# Design review: a nanobody against a DUF6930 domain-containing protein

Target, from Pseudomonadota: MPIEPSDYAHNEAWLLFQLNEAPVMTEADGDFNAMAIMEVATGMIFGMELVQVSMSGLPEFLSRKLLADAEGQSGSRPQKLFIATEYHADDLVKVAEAMGIEVERVPAKDLSGITQEAREGFAAHVSGGRIQ

Starting nanobody: QVQLVESGGGLVQPRGSLRLSCAASGFTFKSAIMSWYRQAPGKEREMVSTIFPNGGFKNYSDSVKGRFTISRDNAKNTVYLHMNSLKPEDTAVYYCNAFQSLSEPWGQGTQVTVSS

Predicted starting complex, target first:
């Protein structure tokens, strides 16, 4: 069942998702995925990290940074964090649970609607050619 | 609350140069994707350049690539647009914006006029 913003209060739930469809290509540093934390109720992006595509998901140090930055931006922790079942995020799950956040895995299709505007906005930011 | 204040515009001759600045507050600047947009009279606002927080990766529209350079100073919460080889078609109001907000908190912008 799709995740709907209207079902949640502010800072009740966040979600972790990938902003990019195609890898973010660079001239010298390899290719990256952009991983983001969004507040479900408002669609605000509270945090983002670039992760090399060669890594297996989000490593612990980036997971700690991403969650800490999102807490600093929002001013609090959520009760729940949604993550697609298909996305490898074991280290992020461990860090979130240590922070007292309940992690719920949902099918990626249930996140596609709520994340569409952010993903389209991100694509517009990278359009126009190679990242230098 | 998010505030974005653009400055540094002016009247310049063709092939001239300008540096635009955008002072930002009300959000975690060092983690933000920052962009410059421009709007000429009677036209829609268009993306000019984007700079990412991690490593400072940069993107440019085809119309400005090779002539404009985006940069940021996280200590000053400021993003810059260095504009070289200016052309009359670069005449526009220039705005900065942050991706991390889905709202569009547009400032007053800064006017760049390239005389023919």
């Amino acid at each position: 069942m799709p995740i709907e913003p209207s079902d949640y209060a502010h800072n009740e739930a966040w979600l972790l998702f990938q902003l990019n469809e195609a890898p973010v290509m660079t001239e010298a540093d390899g290719d990256f995925n952009a991983m983001a934390i969004m507040e479900v109720a408002t669609g605000m992006i509270f945090g983002m990290e670039l992760v090399q595509v060669s890594m297996s998901g989000l490593p612990e140090f980036l997971s700690r940074k991403l969650l800490a930055d999102a807490e600093g931006q929002s001013g609090s922790r959520p009760q729940k964090l949604f993550i697609a079942t298909e996305y490898h995020a074991d280290d992020l799950v461990k860090v979130a649970e240590a922070m007292g956040i309940e992690v719920e895995r949902v099918p990626a299709k249930d996140l596609s609607g709520i994340t569409q505007e952010a993903r389209e906005g991100f694509a517009a930011h990278v359009s126009g050619g190679r990242i230098q | 609350q998010v505030q974005l204040v653009e400055s540094g515009g002016g009247l310049v001759q063709p092939r001239g140069s300008l540096r635009l600045s955008c002072a930002a507050s009300g959000f975690t600047f060092k983690s933000a994707i920052m962009s410059w947009y421009r709007q000429a009279p009677g036209k829609e606002r268009e993306m000019v350049s984007t700079i990412f927080p991690n490593g400072g990766f940069k993107n440019y529209s085809d119309s400005v690539k090779g002539r404009f350079t985006i940069s940021r100073d996280n200590a000053k919460n400021t993003v810059y647009l260095h504009m070289n080889s200016l052309k009359p078609e670069d005449t526009a109001v220039y705005y900065c914006n942050a991706f991390q907000s889905l709202s569009e908190p547009w400032g007053q912008g800064t006017q760049v006029t390239v005389s023919s």

The site spans target strand residues Phe46 to Leu50, neighbouring loops, and helices bearing Gln73, Phe122 and His125. Numbering is sequential along each chain, not by antibody convention. All structures and binding outcomes here are computed rather than measured.

Each mutant alters the parent, the best nanobody so far.

## 1. Leu102Ile

Leu102, in CDR3, has no steady target contact. Leu102Ile is predicted to benefit binding and is kept. Isoleucine rests against target Gly43 and Glu117, suggesting that a β-branched side chain fits better here.

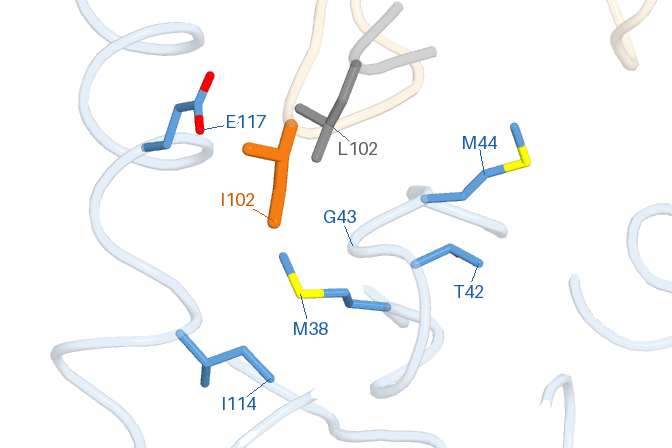
Leu102Ile (old side chain gray, new orange) beside target Met38, Gly43 and Glu117 (blue). Dashes in these pictures mark polar contacts in a single prediction; a bond that most other predictions lack is treated as absent in the text.

## 2. Ile33Leu

Ile33, in CDR1, lies against target Met48 and Phe122. In the model, Ile33Leu appears to boost binding, and it carries forward. Leucine keeps both contacts and reaches target His125, probably matching this surface more closely.

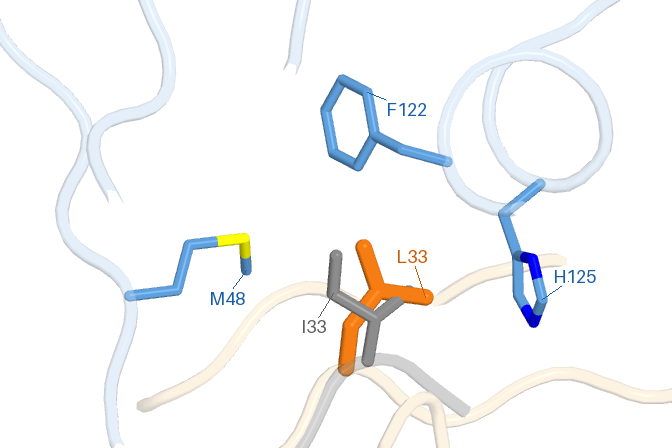
Ile33Leu with target Met48, Phe122 and His125.

## 3. Ser31Arg/Gln100Val

Ser31 (CDR1) grazes target Asp69, while Gln100 (CDR3) shares a backbone hydrogen bond with target Ile45. The pair is a predicted improvement and is adopted.

Arg31 forms a salt bridge with Asp69, Val100 retains the backbone bond, and binder Ile102 gains one to target Gly43. Either mutation could be responsible.

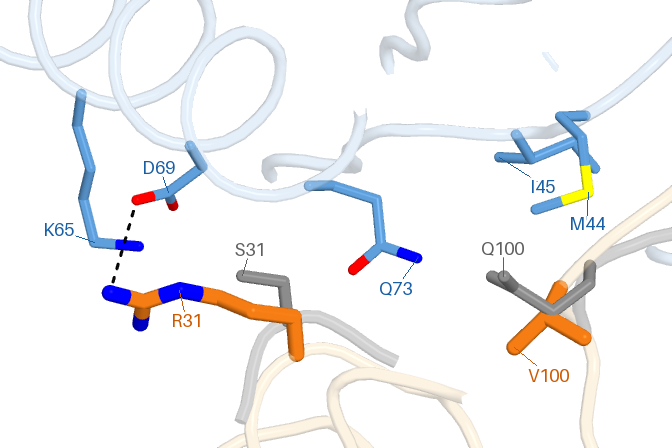
Ser31Arg/Gln100Val with target Met44, Ile45 and Asp69.

## 4. Ala32Tyr/Phe57Leu/Ile102Val

Ala32 (CDR1) lacks a steady partner, Phe57 (CDR2) covers a patch including target Thr26, Phe32 and Ile131, and Ile102 sits by target Met38 and Gly43. Modelled binding is enhanced, and all three mutations stay.

Tyr32 hydrogen-bonds to the target's Ile45 backbone and leans on its Gln73, while Leu57 and Val102 shed contacts. Tyrosine may supply the gain, but it is not tested alone.

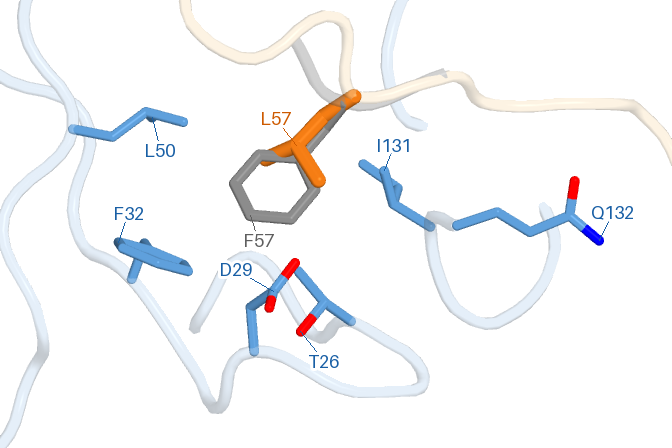
Phe57Leu with target Thr26, Phe32 and Ile131.

## 5. Phe52Leu/Phe99His/Val100Gln

Phe52 (CDR2) nestles among target Met48, Leu50, Phe122, Val126 and Ile131. Phe99 (CDR3) meets target Leu19, Ala118, Phe122 and His125, and Val100 pairs with target Ile45. The combination is expected to be highly detrimental, so the parent stands.

No reliable binding geometry emerges. Replacing both phenylalanines plausibly disrupts the hydrophobic core of the interface.

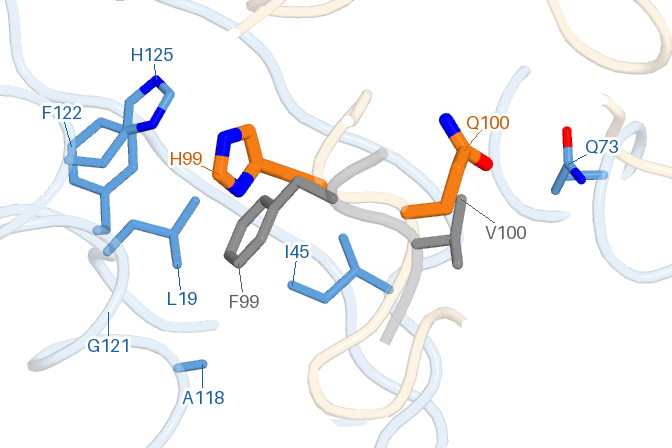
Phe99His/Val100Gln with target Leu19, Ile45, Phe122 and His125.

## 6. Gly55Leu

Gly55, in CDR2, makes no consistent contact. Gly55Leu appears to strengthen computed binding and joins the parent. Leucine reaches target Phe32, probably burying more nonpolar surface.

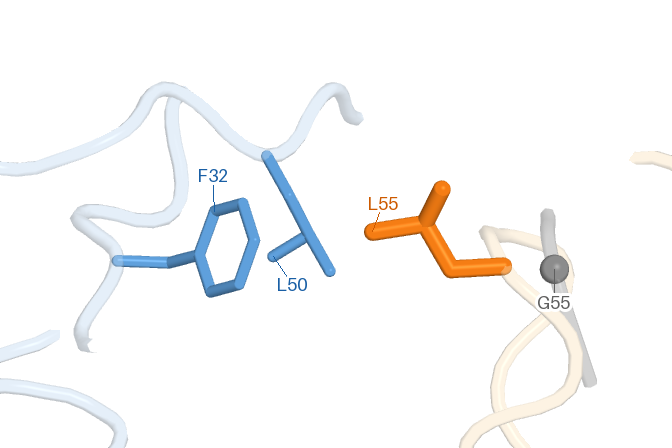
Gly55Leu with target Phe32 and Leu50.

## 7. Lys58Thr

Lys58, in CDR2, bonds backbone to backbone with target Gln132. Lys58Thr is a predicted regression and is dropped. The bond survives, so the contacts leave the loss unexplained.

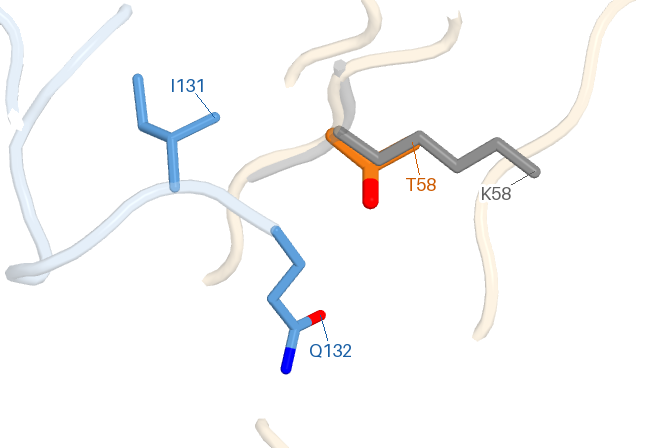
Lys58Thr with target Ile131 and Gln132.

## 8. Gly56Ser

Gly56, in CDR2, only brushes target Gln132. Modelled binding is diminished by Gly56Ser, and glycine stays. Serine's contact is equally marginal and offers no explanation, though the loop may need glycine's backbone freedom.

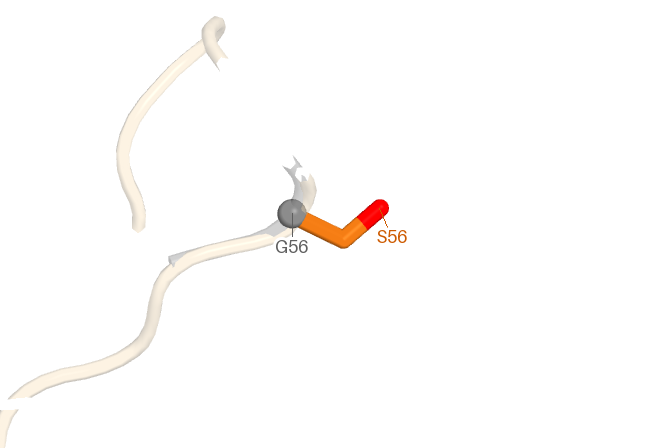
Gly56Ser, with no target residue near enough to draw.

## 9. Thr28Ile/Arg31Ile/Val102Ile

Thr28 (CDR1) hydrogen-bonds to target Gln73, Arg31 pairs with target Asp69, and Val102 touches target Met38, Gly43, Glu117 and Ala118. Together the mutations are predicted to be beneficial, making this the new parent.

Ile28 keeps a backbone bond to Gln73 and lies against it and target Gly72. Ile31 touches Asp69 without a salt bridge, and Ile102 retains most contacts. Nonpolar packing may be worth more here than polar bonds that compete with water.

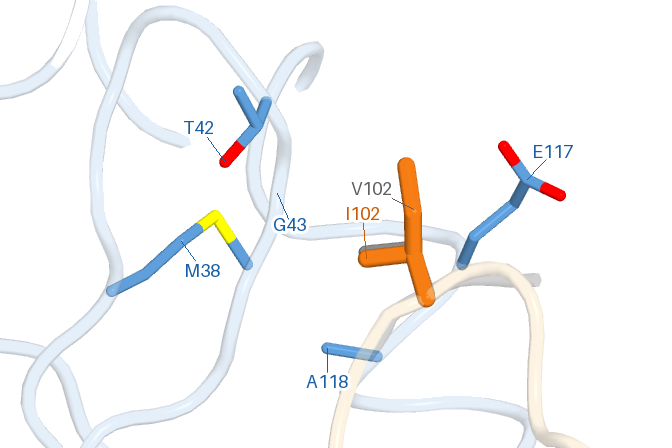
Val102Ile with target Met38, Gly43, Glu117 and Ala118.

## 10. Tyr32Arg/Thr50His/Asn97Glu

Tyr32 rests on target Ile45 and Gln73, while Thr50 (CDR2) and Asn97 (CDR3) hydrogen-bond to target His125. This mutant appears to compromise predicted binding severely and is discarded.

Arg32 keeps the bond to Ile45 but loses the ring's packing. His50 gives up the bond to the His125 backbone, while Glu97 still bonds to that histidine. Lost packing and a partly buried charge could both contribute.

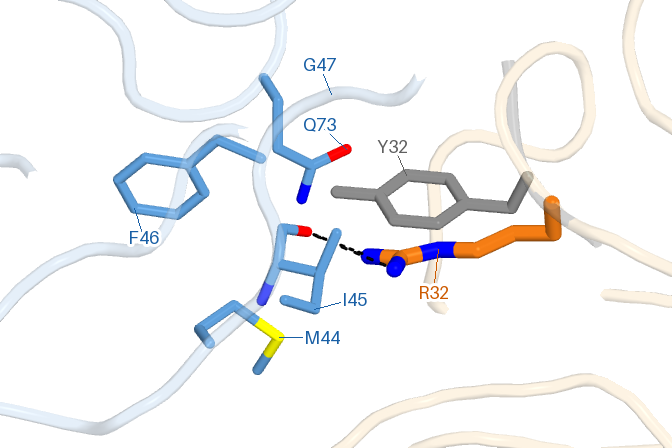
Tyr32Arg with target Ile45, Phe46 and Gln73.

## 11. Tyr32Trp/Asn54Lys/Val100Thr

Tyr32 and Val100 bond to the target's Ile45 backbone, and Asn54 (CDR2) to target Glu49. The computed result is a large regression, leaving the parent unchanged.

Trp32 loses Ile45, and although Thr100 keeps its bond, binder Ile102 loses its own to target Gly43. Lys54 forms a salt bridge with Glu49 but approaches target Lys65, where repulsion may offset the attraction.

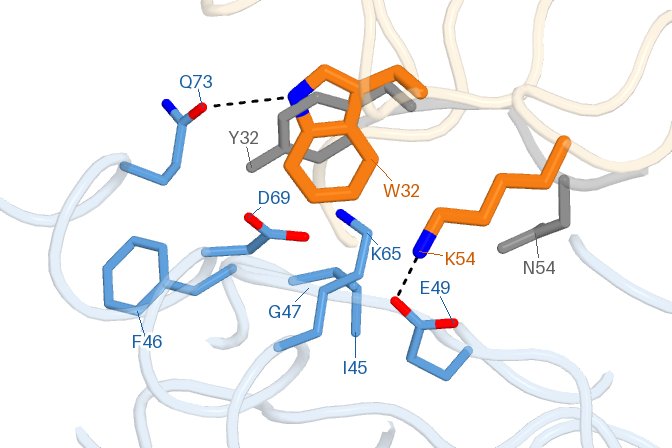
Tyr32Trp/Asn54Lys with target Ile45, Glu49, Lys65 and Gln73.

## 12. Ile31Arg

Ile31 sits against target Asp69. Predicted binding is weakened by restoring arginine, so isoleucine remains.

The salt bridge returns, but binder Ile28 loses target Gly72 and binder Leu33 loses target Met48. In this parent, the charge pair seems not to repay the disturbed packing.

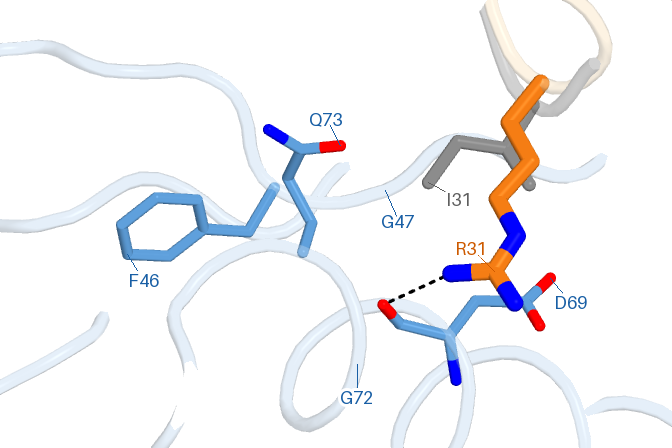
Ile31Arg with target Asp69, Gly72 and Gln73.

## 13. Ile31Lys/Val100Leu/Ser101Val

Binder Ile31, Val100 and Ser101 contact target Asp69, Ile45 and Met44, respectively. The trio is expected to harm binding greatly and is set aside.

Lys31 pairs with Asp69 but sits near the like charge of target Lys65. Val101 only skims Met44, and binder Ile102 loses its backbone bond to target Gly43. Both repulsion and a shifted CDR3 are plausible causes.

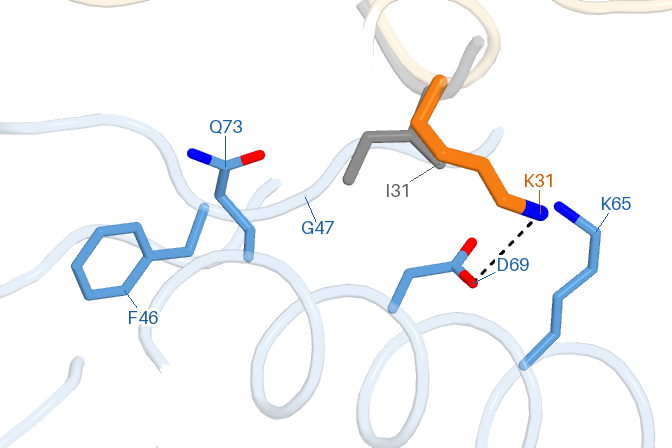
Ile31Lys with target Lys65, Asp69 and Gln73.

## 14. Ile28Val/Phe52Ile/Val100Gly

Ile28 touches target Gly72 and Gln73, Phe52 fills the patch around target Phe122, and Val100 pairs with target Ile45. In the model, binding appears to fall sharply, and the parent is retained.

Val28 loses Gly72, and Ile52 scarcely reaches its patch. Gly100 keeps the backbone bond but may loosen CDR3. The smaller side chains probably leave the interface underfilled.

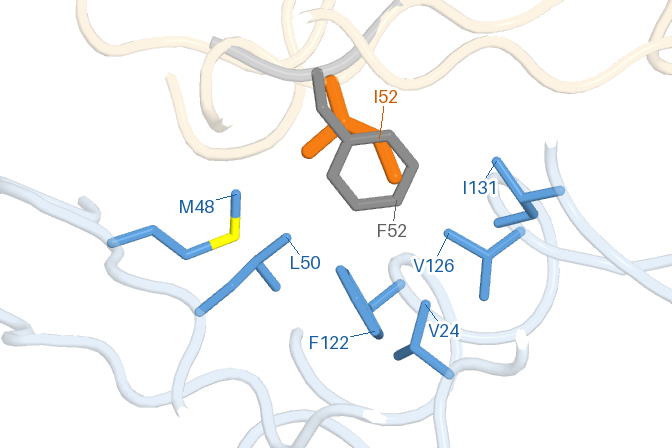
Phe52Ile with target Met48, Leu50, Phe122, Val126 and Ile131.

## 15. Ser35Lys/Gly56Asn

Ser35 (CDR1) hydrogen-bonds to target His125, and Gly56 grazes target Gln132. The pair is a large predicted step down and is not kept.

Lys35 still bonds to His125, but binder Tyr37 loses its hydrogen bond there and binder Met47 its packing, which suggests crowding. Asn56 has no steady contact and may add a conformational cost.

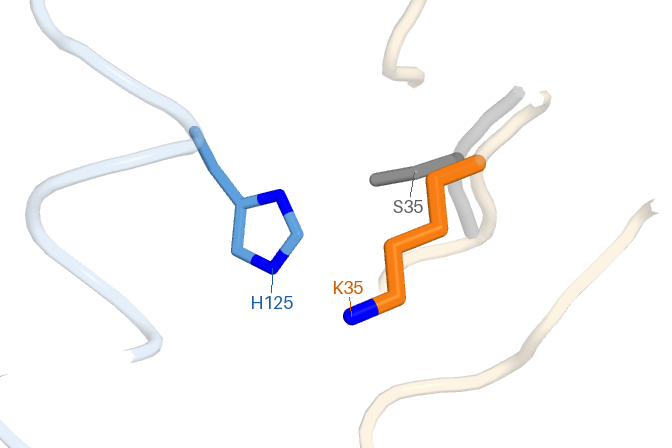
Ser35Lys with target His125.

## The final design and what the target favors

Mutant 9 is the best overall: QVQLVESGGGLVQPRGSLRLSCAASGFIFKIYLMSWYRQAPGKEREMVSTIFPNLGLKNYSDSVKGRFTISRDNAKNTVYLHMNSLKPEDTAVYYCNAFVSISEPWGQGTQVTVSS

It carries Thr28Ile/Ser31Ile/Ala32Tyr/Ile33Leu/Gly55Leu/Phe57Leu/Gln100Val/Leu102Ile. Its interface is confidently modelled, and its predicted binding is far better than the starting nanobody's.

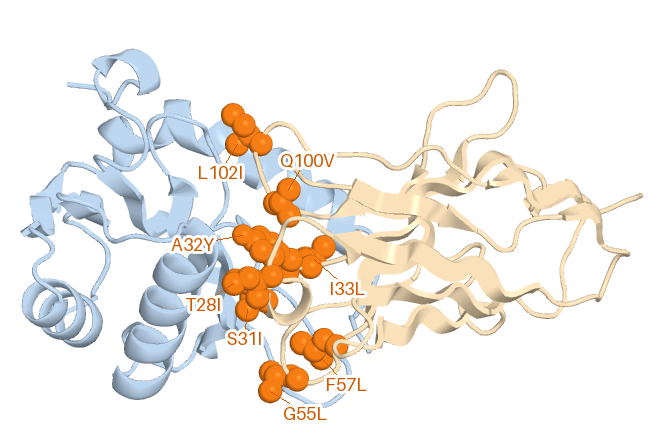
The final complex, with the target pale blue, the binder pale orange and mutated side chains as orange spheres.

The predictions favor a hydrophobic centre, with binder Leu33, Phe52 and Phe99 surrounding target Phe122. Around it, they favor leucine at binder position 55 and isoleucine at 31 and 102. Binder Ile28, Tyr32 and Val100 also fit, though they are tested only in combinations. Tyr32 and the CDR3 backbone hydrogen-bond to the target's Gly43–Ile45 loop, while compact polar side chains at binder positions 35, 50 and 97 engage target His125.

The predictions disfavor replacing binder Gly56, putting threonine at 58, or trading packing for a salt bridge at 31. Less directly, the combined mutants warn against shrinking the central phenylalanines, crowding target His125 with long charged residues, and placing lysine near target Lys65.